# Recognition of a clostridial glutamate racemase by a nanobody

A helix that displays greasy, polar and charged side chains together poses an awkward problem. A partner must cover the nonpolar groups while replacing the hydrogen bonds that their polar neighbours make with water. Such a helix, rich in methionine and lysine, lies near the C-terminus of glutamate racemase from Clostridia, the enzyme that supplies D-glutamate for the cell wall. The effects described here, structures and outcomes alike, come from computer prediction and may differ from real binding.

Target: MKIGIYDSGIGGLSVLHRALKKMPEAEFIYYADTKHVPYGEKTREQIKGYVEEVLNFLIAKEVDAIVIACNTATSVATKEFRGEFAVPIVGMEPAVKRALKLYQDMQKRILVTATPVTIAGEKLHSLLEKVDTEHEVDLAPLPKLVRFAEAGRFQDPEVDEYLKNSLQSYTLNQYAAVVLGCTHFNYFKQSFRKIFPGEIHFVDGNEGTLRQLKRVLPEQTTPGEPSKVTYYFSGKPVDDEGMKKIQACMMQLDKVYEIK

Starting nanobody: QVQLVESGGALVQPGGSLRLSCAASGFSVSTGLVRWYRQAPGKEREWVAGMIPDGSDPSYEDSVKGRFTISRDDARNTVYLQMNSLKPEDTAVYYCNVLIRGDYWGQGTQVTVSS

The predicted pose of the binder on its target:
């Protein structure tokens, strides 16, 4: 089977990292739209155009399904829009519902971190109206984490300072969990752990997204080379320098994978 | 075609040392993200150590820091894991892994730490 994984940048490597462990029989095409990252700083119309371009590119590569591994792009690419394409297209599963289920009995709050586009989006607010009946969820926009991740600055003191300043108005001991509402934020679990007191947990959409991907895969799939990955940056095959960047990202994901 | 073959697994006493080897063919180890994983009975496979292509700043899982060392011999095209101060909790099958453009695994080598 052949799976396309699409993100605005290197954030979707957190989904690929999990997929390589959970789906070792699959071949992957990873597409990062590096010309236009960060998506959180673009208009919704711009993002929709970028998404359409990438989806058409991946379909032309004869993938059996596509994962939009970008929460911002998922918030723009509606279910109706995705239905216009010839292959199954799965967006990032919202992690806040899972976080509420896991931690609701702790009498503590949930902090959802995301991009401004995701936080402003109808998809998140409609979901919160359904699932956050006790109003336990607070929202924190952290757009600069995307820029730090894209620059490979995973354990930089400026990241710690940024998080301290961005979260200074929050009462951090009230939270049971941080929702990583952008795939780029998975790189920073160590920095988050430094800012929060005690027992802070992390919830992302990766497992739920892969479960949904498995449900929508066609019965007959294209033959592929197990665990092979082909990487593209904005329509171009990744060169040796780009592979070194990807390998550095994957090692950081190795380090933070077990932080729960 | 990429091929990885681990060796050096053995039965050792607690506090002992072992060196695992991973002989690579079909690519140069200097071009890949090289890793060691381990899997204890009834547990998920877990990451142990990694080294990026330029060999700078190898990285380790917290429970093995200071005891285990990943290294690479480019001339022999071989990756090593030096394991010191071994504990019963280190008992597992150890797997060599490389990420070049795909993700490739060796067959594994058994390490058993018991008195």
């Amino acid at each position: 089977m052949k799976i396309g994984i699409y993100d605005s940048g290197i954030g979707g490597l957190s989904v690929l990292h999990r997929a390589l462990k959970k789906m070792p029989e699959a071949e992957f095409i990873y597409y990062a739209d590096t010309k236009h990252v960060p998506y959180g700083e673009k208009t919704r119309e711009q993002i929709k155009g970028y998404v359409e371009e990438v989806l058409n590119f991946l379909i032309a590569k004869e993938v059996d399904a596509i994962v939009i591994a970008c929460n911002t792009a998922t918030s723009v690419a509606t279910k109706e829009f995705r239905g216009e394409f010839a292959v199954p297209i799965v967006g990032m599963e919202p992690a806040v519902k899972r976080a509420l289920k896991l931690y609701q009995d702790m009498q503590k709050r949930i902090l959802v971190t995301a991009t401004p586009v995701t936080i402003a989006g109808e998809k998140l607010h409609s979901l919160l109206e359904k699932v956050d009946t006790e109003h336990e969820v607070d929202l924190a926009p952290l757009p600069k984490l995307v820029r730090f991740a894209e620059a490979g600055r995973f354990q930089d003191p400026e990241v710690d300072e940024y998080l301290k300043n961005s979260l200074q108005s929050y009462t951090l001991n009230q939270y049971a969990a941080v929702v990583l509402g952008c795939t780029h934020f998975n790189y920073f679990k160590q920095s988050f752990r430094k800012i929060f007191p005690g027992e802070i947990h992390f919830v992302d959409g990766n497992e739920g997204t892969l479960r949904q991907l498995k449900r929508v895969l066609p019965e007959q799939t294209t033959p592929g080379e197990p665990s092979k990955v082909t990487y593209y940056f904005s329509g171009k095959p990744v060169d040796d320098e780009g592979m070194k960047k990807i390998q550095a990202c994957m090692m950081q994901l190795d380090k933070v994978y077990e932080i729960k | 075609q990429v091929q990885l073959v681990e060796s050096g697994g053995a039965l050792v006493q607690p506090g002992g040392s072992l060196r695992l080897s991973c002989a690579a063919s079909g690519f140069s180890v200097s071009t890949g993200l090289v890793r060691w994983y381990r899997q204890a009975p009834g547990k998920e496979r877990e990451w142990v150590a990694g080294m990026i292509p330029d060999g700078s700043d190898p990285s380790y899982e917290d429970s093995v820091k200071g005891r285990f060392t990943i290294s690479r011999d480019d001339a022999r095209n071989t990756v090593y894991l030096q394991m010191n101060s071994l504990k019963p909790e280190d008992t597992a099958v150890y797997y060599c892994n490389v990420l070049i453009r795909g993700d490739y695994w060796g067959q594994g080598t058994q390490v058993t730490v018991s008195s």

Both chains are numbered sequentially, without an antibody numbering scheme. In the starting model, the binder's CDR1 and CDR2 loops lie against the helix around target Q247 and M251, framework residues meet D254 and K255, and CDR3 reaches the adjoining strand and loops. Each variant is built on and compared with the reference, the best design so far.

Variant 1 is R35G/D57N. In the binder, R35 of CDR1 forms a salt bridge with target D254, and D57 of CDR2 only grazes target M251. It seems from the prediction that this variant binds far less strongly than the reference, which stays. The model cannot settle on a placement for the nanobody. Leaving the target carboxylate without its arginine partner is the likelier cause, although the replacements are not tested separately.

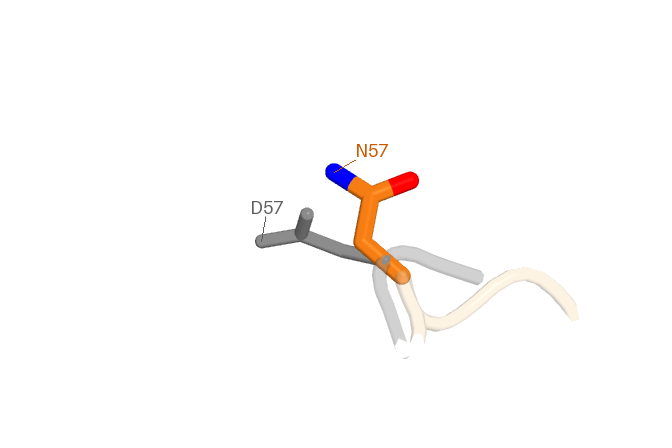
D57N laid onto the reference pose, with the old side chain gray and the new one orange; target residues, blue in these close-ups, are too distant to be drawn here. These views use one predicted model apiece and draw its polar contacts as dashes; the text goes by what most predictions agree on, which may be fewer bonds.

Variant 2 is R101H/G102R, both in CDR3. R101 pairs with target D240, hydrogen-bonds to the V238 backbone and rests on M243, while G102 brushes target V229. When these replacements are introduced, the predicted complex is weaker, and they are dropped. H101 merely skims target V229, Y231 and M243. R102 gains a salt bridge with target E225 but lies against the like-charged K228, and binder Y37 loses its hydrogen bond to target D254. Histidine, shorter and mostly neutral, probably cannot do the work of R101.

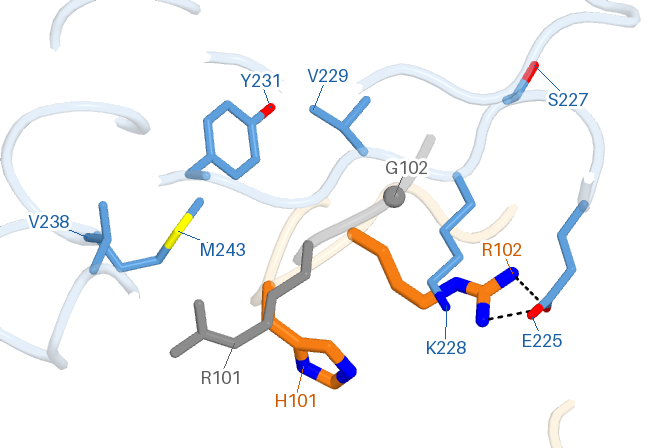
R101H/G102R with target E225, K228, V229, Y231, V238 and M243.

Variant 3 is G50V/G102D. G50 in CDR2 sits at the edge of target M251, and G102 at the edge of target V229. Adding these replacements should make binding much weaker, so the reference is unchanged. No reliable pose emerges. Valine may crowd a space that only glycine fits, but the new carboxylate at 102 could also be responsible.

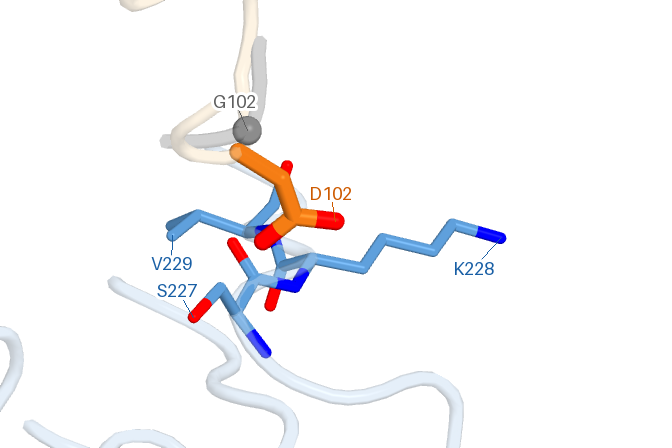
G102D laid onto the reference pose, near target S227, K228 and V229.

Variant 4 is I52L/G102Q. I52 in CDR2 lies against target M251, and G102 again has only its marginal contact with target V229. The predicted call is better, and this variant becomes the reference. L52 spans target Q247 and M251, while binder P53 eases away from Q247. Q102 lightly touches target K228 and V229. Leucine branches farther from the backbone than isoleucine and may fit the helix better, though either replacement could supply the gain.

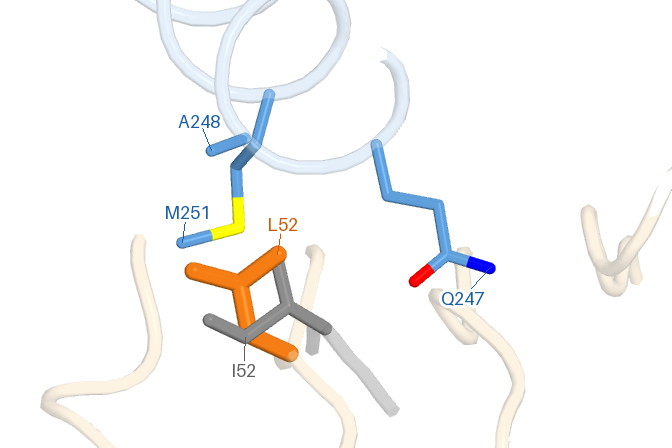
I52L with target Q247, A248 and M251.

Variant 5 is G50T/P53K, both in CDR2. G50 and P53 make only glancing contact with target M251 and Q247, respectively. Against the target, this binder is predicted to be a large regression and is set aside. The nanobody docks differently, with neither new residue holding a steady contact. Threonine, like valine, is β-branched, which again suggests crowding at position 50, although the lysine may contribute.

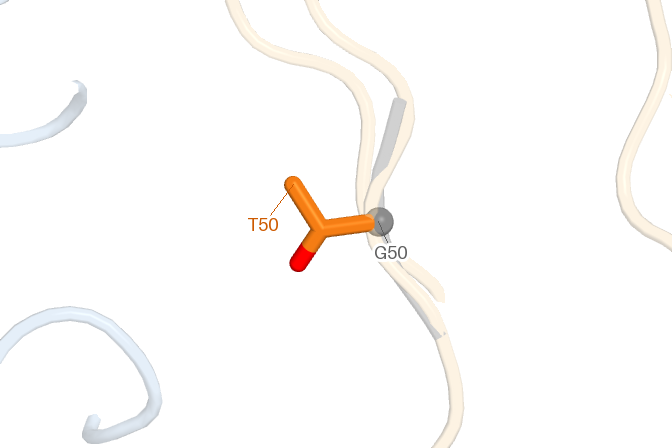
G50T with the earlier binder laid onto the new pose, and no target residue near enough to be drawn.

Variant 6 is L33Q/G50T. L33 in CDR1 nestles against target Q247 and M251, with G50 just within reach of M251. As a variant of the reference, this is expected to be a far weaker binder, and it is not kept. Its placement is uncertain. Glutamine would put an amide where leucine covers a methionine, but G50T has already accompanied one large loss, so the cause remains ambiguous.

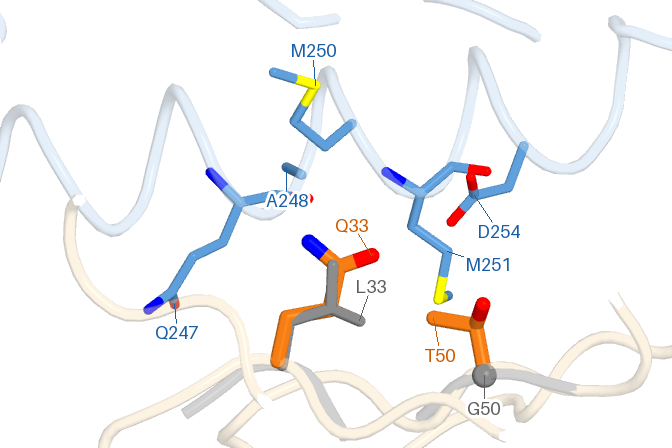
L33Q/G50T laid onto the reference pose, with target Q247, M250, M251 and D254.

Variant 7 is G32L/I100E. G32 in CDR1 grazes target Q247, to which I100 in CDR3 makes a backbone hydrogen bond. This variant appears in the model to bind far less strongly, leaving the reference in place. L32 still only grazes Q247, and E100 skims target M243. The backbone bonds from binder positions 31 and 100 to Q247 both vanish, despite new packing elsewhere. Since these bonds do not use the binder's side chains, their loss suggests that the loops shift.

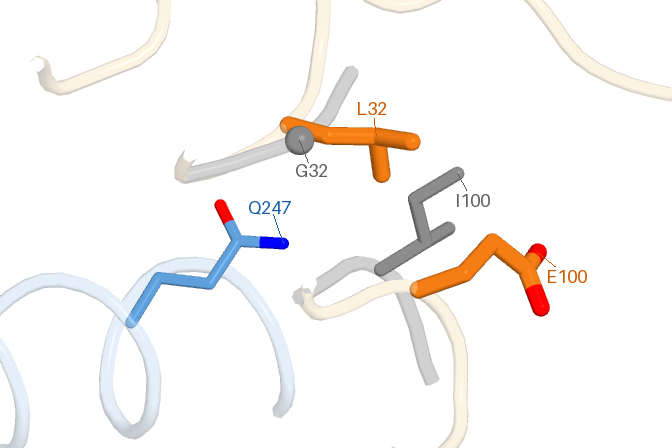
I100E/G32L beside target Q247.

Variant 8 is L33R/L52I. Both leucines rest on target Q247 and M251. With these replacements, the predicted complex is much weaker, and neither is retained. The model finds no convincing pose. The starting design docks with I52, so suspicion falls on R33, which would force a charge onto a largely nonpolar patch.

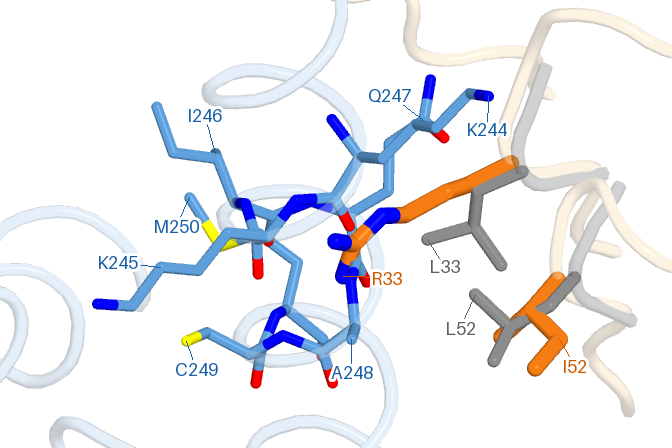
L33R/L52I laid onto the reference pose, along target residues K244 to M250.

Variant 9 is P58T/D103Q. P58 in CDR2 has no lasting target contact, and D103 in CDR3 brushes target L20. Adding this pair should tighten binding, and the variant becomes the reference. T58 just reaches target M251, and Q103 still brushes L20. The larger changes are in the framework: E44 forms a salt bridge with target K21, while D62 and the Y60 backbone engage target K255 as binder S59 leaves it. Removing the proline may let this stretch settle differently, but its effect is not isolated.

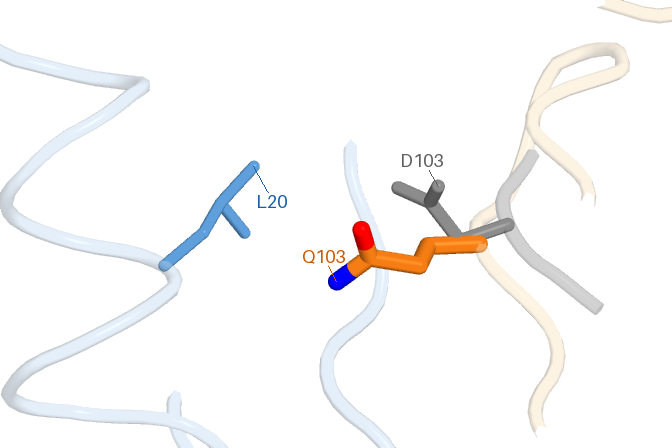
D103Q beside target L20.

Variant 10 is P53I/S59K, both in CDR2. P53 skims target Q247, and S59 now lies against target M251. The predicted call is no real difference, so the reference stands. I53 makes no steady contact. K59 hydrogen-bonds to target Q155 and Q252 and lies along M251, Q252 and K255, and binder D57 also meets M251. The added contacts bring no net gain, perhaps because ordering and desolvating a lysine costs as much as it returns.

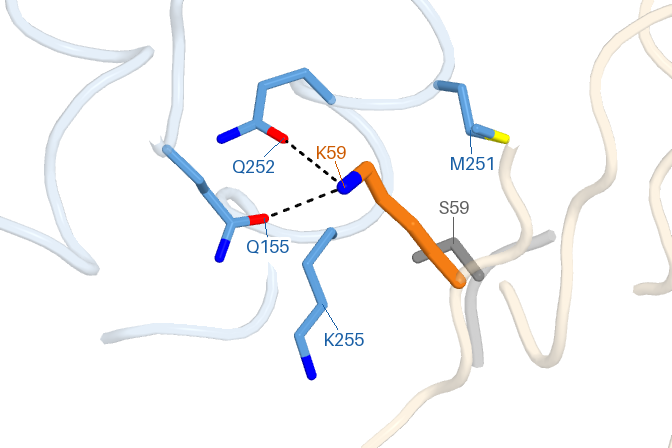
S59K with target Q155, M251, Q252 and K255.

Variant 11 is I100M/R101Y. The I100 backbone bonds to target Q247, and R101 engages target V238, D240 and M243. The prediction marks this binder as a regression, and it is discarded. M100 only grazes target M243 and Q247. Y101 covers target V238, D239 and M243 and hydrogen-bonds to D240, but cannot form a salt bridge. Binder Y60 and D62 release target K255, and Q102 loses a hydrogen bond it has been making to the target V229 backbone. As with H101, the missing charge is a plausible cause.

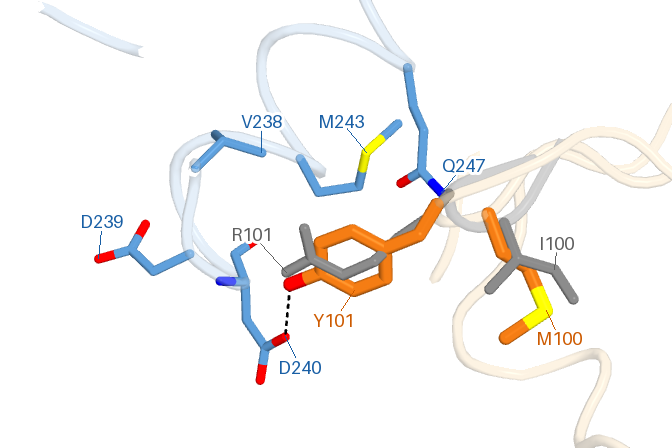
R101Y/I100M with target V238, D239, D240, M243 and Q247.

Variant 12 is P53G/G55S, both in CDR2. P53 lightly touches target Q247, and G55 has no steady contact. This variant is expected to be a stronger binder and becomes the reference. Neither new residue holds on to the target, so direct contacts do not explain the gain. A change in the loop's preferred shape is one possibility.

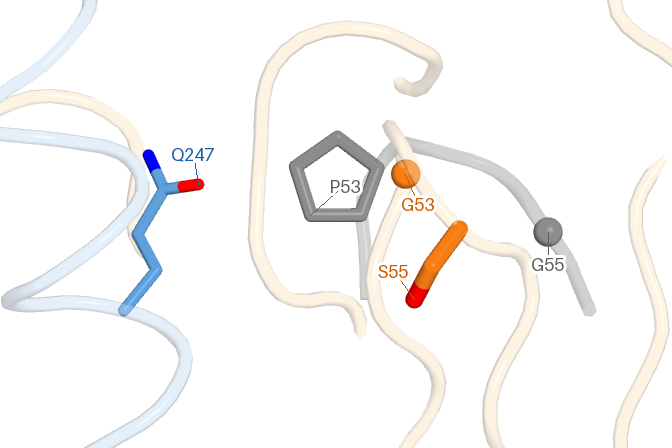
P53G/G55S near target Q247.

Variant 13 is L33V/L99H. L33 covers target Q247, M250 and M251. L99 in CDR3 leans on Q247 and M250 and bonds to Q247 through its backbone. It seems from the model that this variant binds far less strongly, and the reference is kept. No dependable pose is found. Valine is shorter than leucine and histidine more polar, so both probably cover the methionines less well.

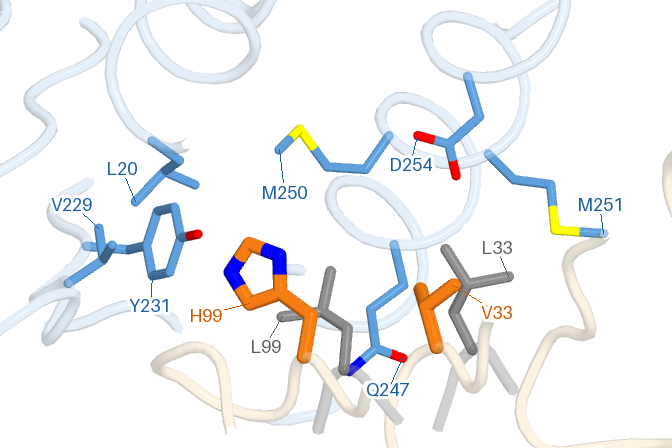
L99H/L33V with target L20, V229, Y231, Q247, M250 and M251.

Variant 14 is L33T/I100F. L33 occupies the same patch, and the I100 backbone bonds to target Q247. When this pair is introduced, the predicted complex is much weaker, and it is not adopted. T33 hydrogen-bonds to Q247 but gives up the methionines, while F100 rests on target M243 without the backbone bond. CDR3 gains backbone pairing with target S227 and V229, yet R101 loses its salt bridge to target D240. The new polar contacts apparently cannot repay these losses.

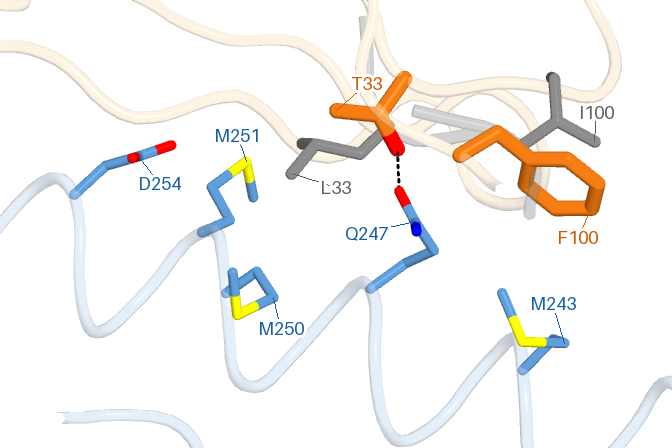
L33T/I100F with target M243, Q247, M250, M251 and D254.

The best design is variant 12, which carries I52L/P53G/G55S/P58T/G102Q/D103Q. Its interface is modelled with confidence, and it is predicted to bind far better than the starting nanobody.

Final nanobody: QVQLVESGGALVQPGGSLRLSCAASGFSVSTGLVRWYRQAPGKEREWVAGMLGDSSDTSYEDSVKGRFTISRDDARNTVYLQMNSLKPEDTAVYYCNVLIRQQYWGQGTQVTVSS

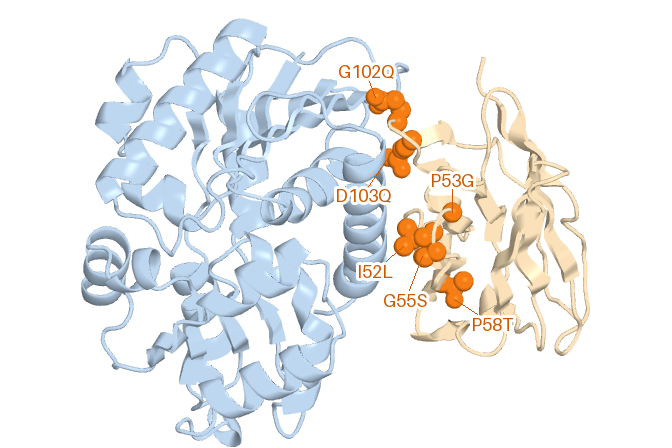
The final complex, with the target pale blue, the binder pale orange and the side chains that differ from the start as orange spheres.

For this target, the predictions favor an aliphatic centre ringed by complementary charges. Binder leucines at 33, 52 and 99 cover target Q247, M250 and M251, and the backbone at 99 and 100 hydrogen-bonds to Q247. Around them, binder R35 and R101 meet target D254 and D240, while E44 and D62 meet target K21 and K255. Binder W47 rests on target D254 and K255, and Q102 bonds to the target V229 backbone.

The predictions argue against shorter or polar residues at binder position 33, β-branched ones at 50, replacing I100, and removing either arginine. Because every variant combines replacements, each of these rules is an inference. The predicted gains come from variants that leave these positions intact and adjust CDR2, alone or together with the end of CDR3.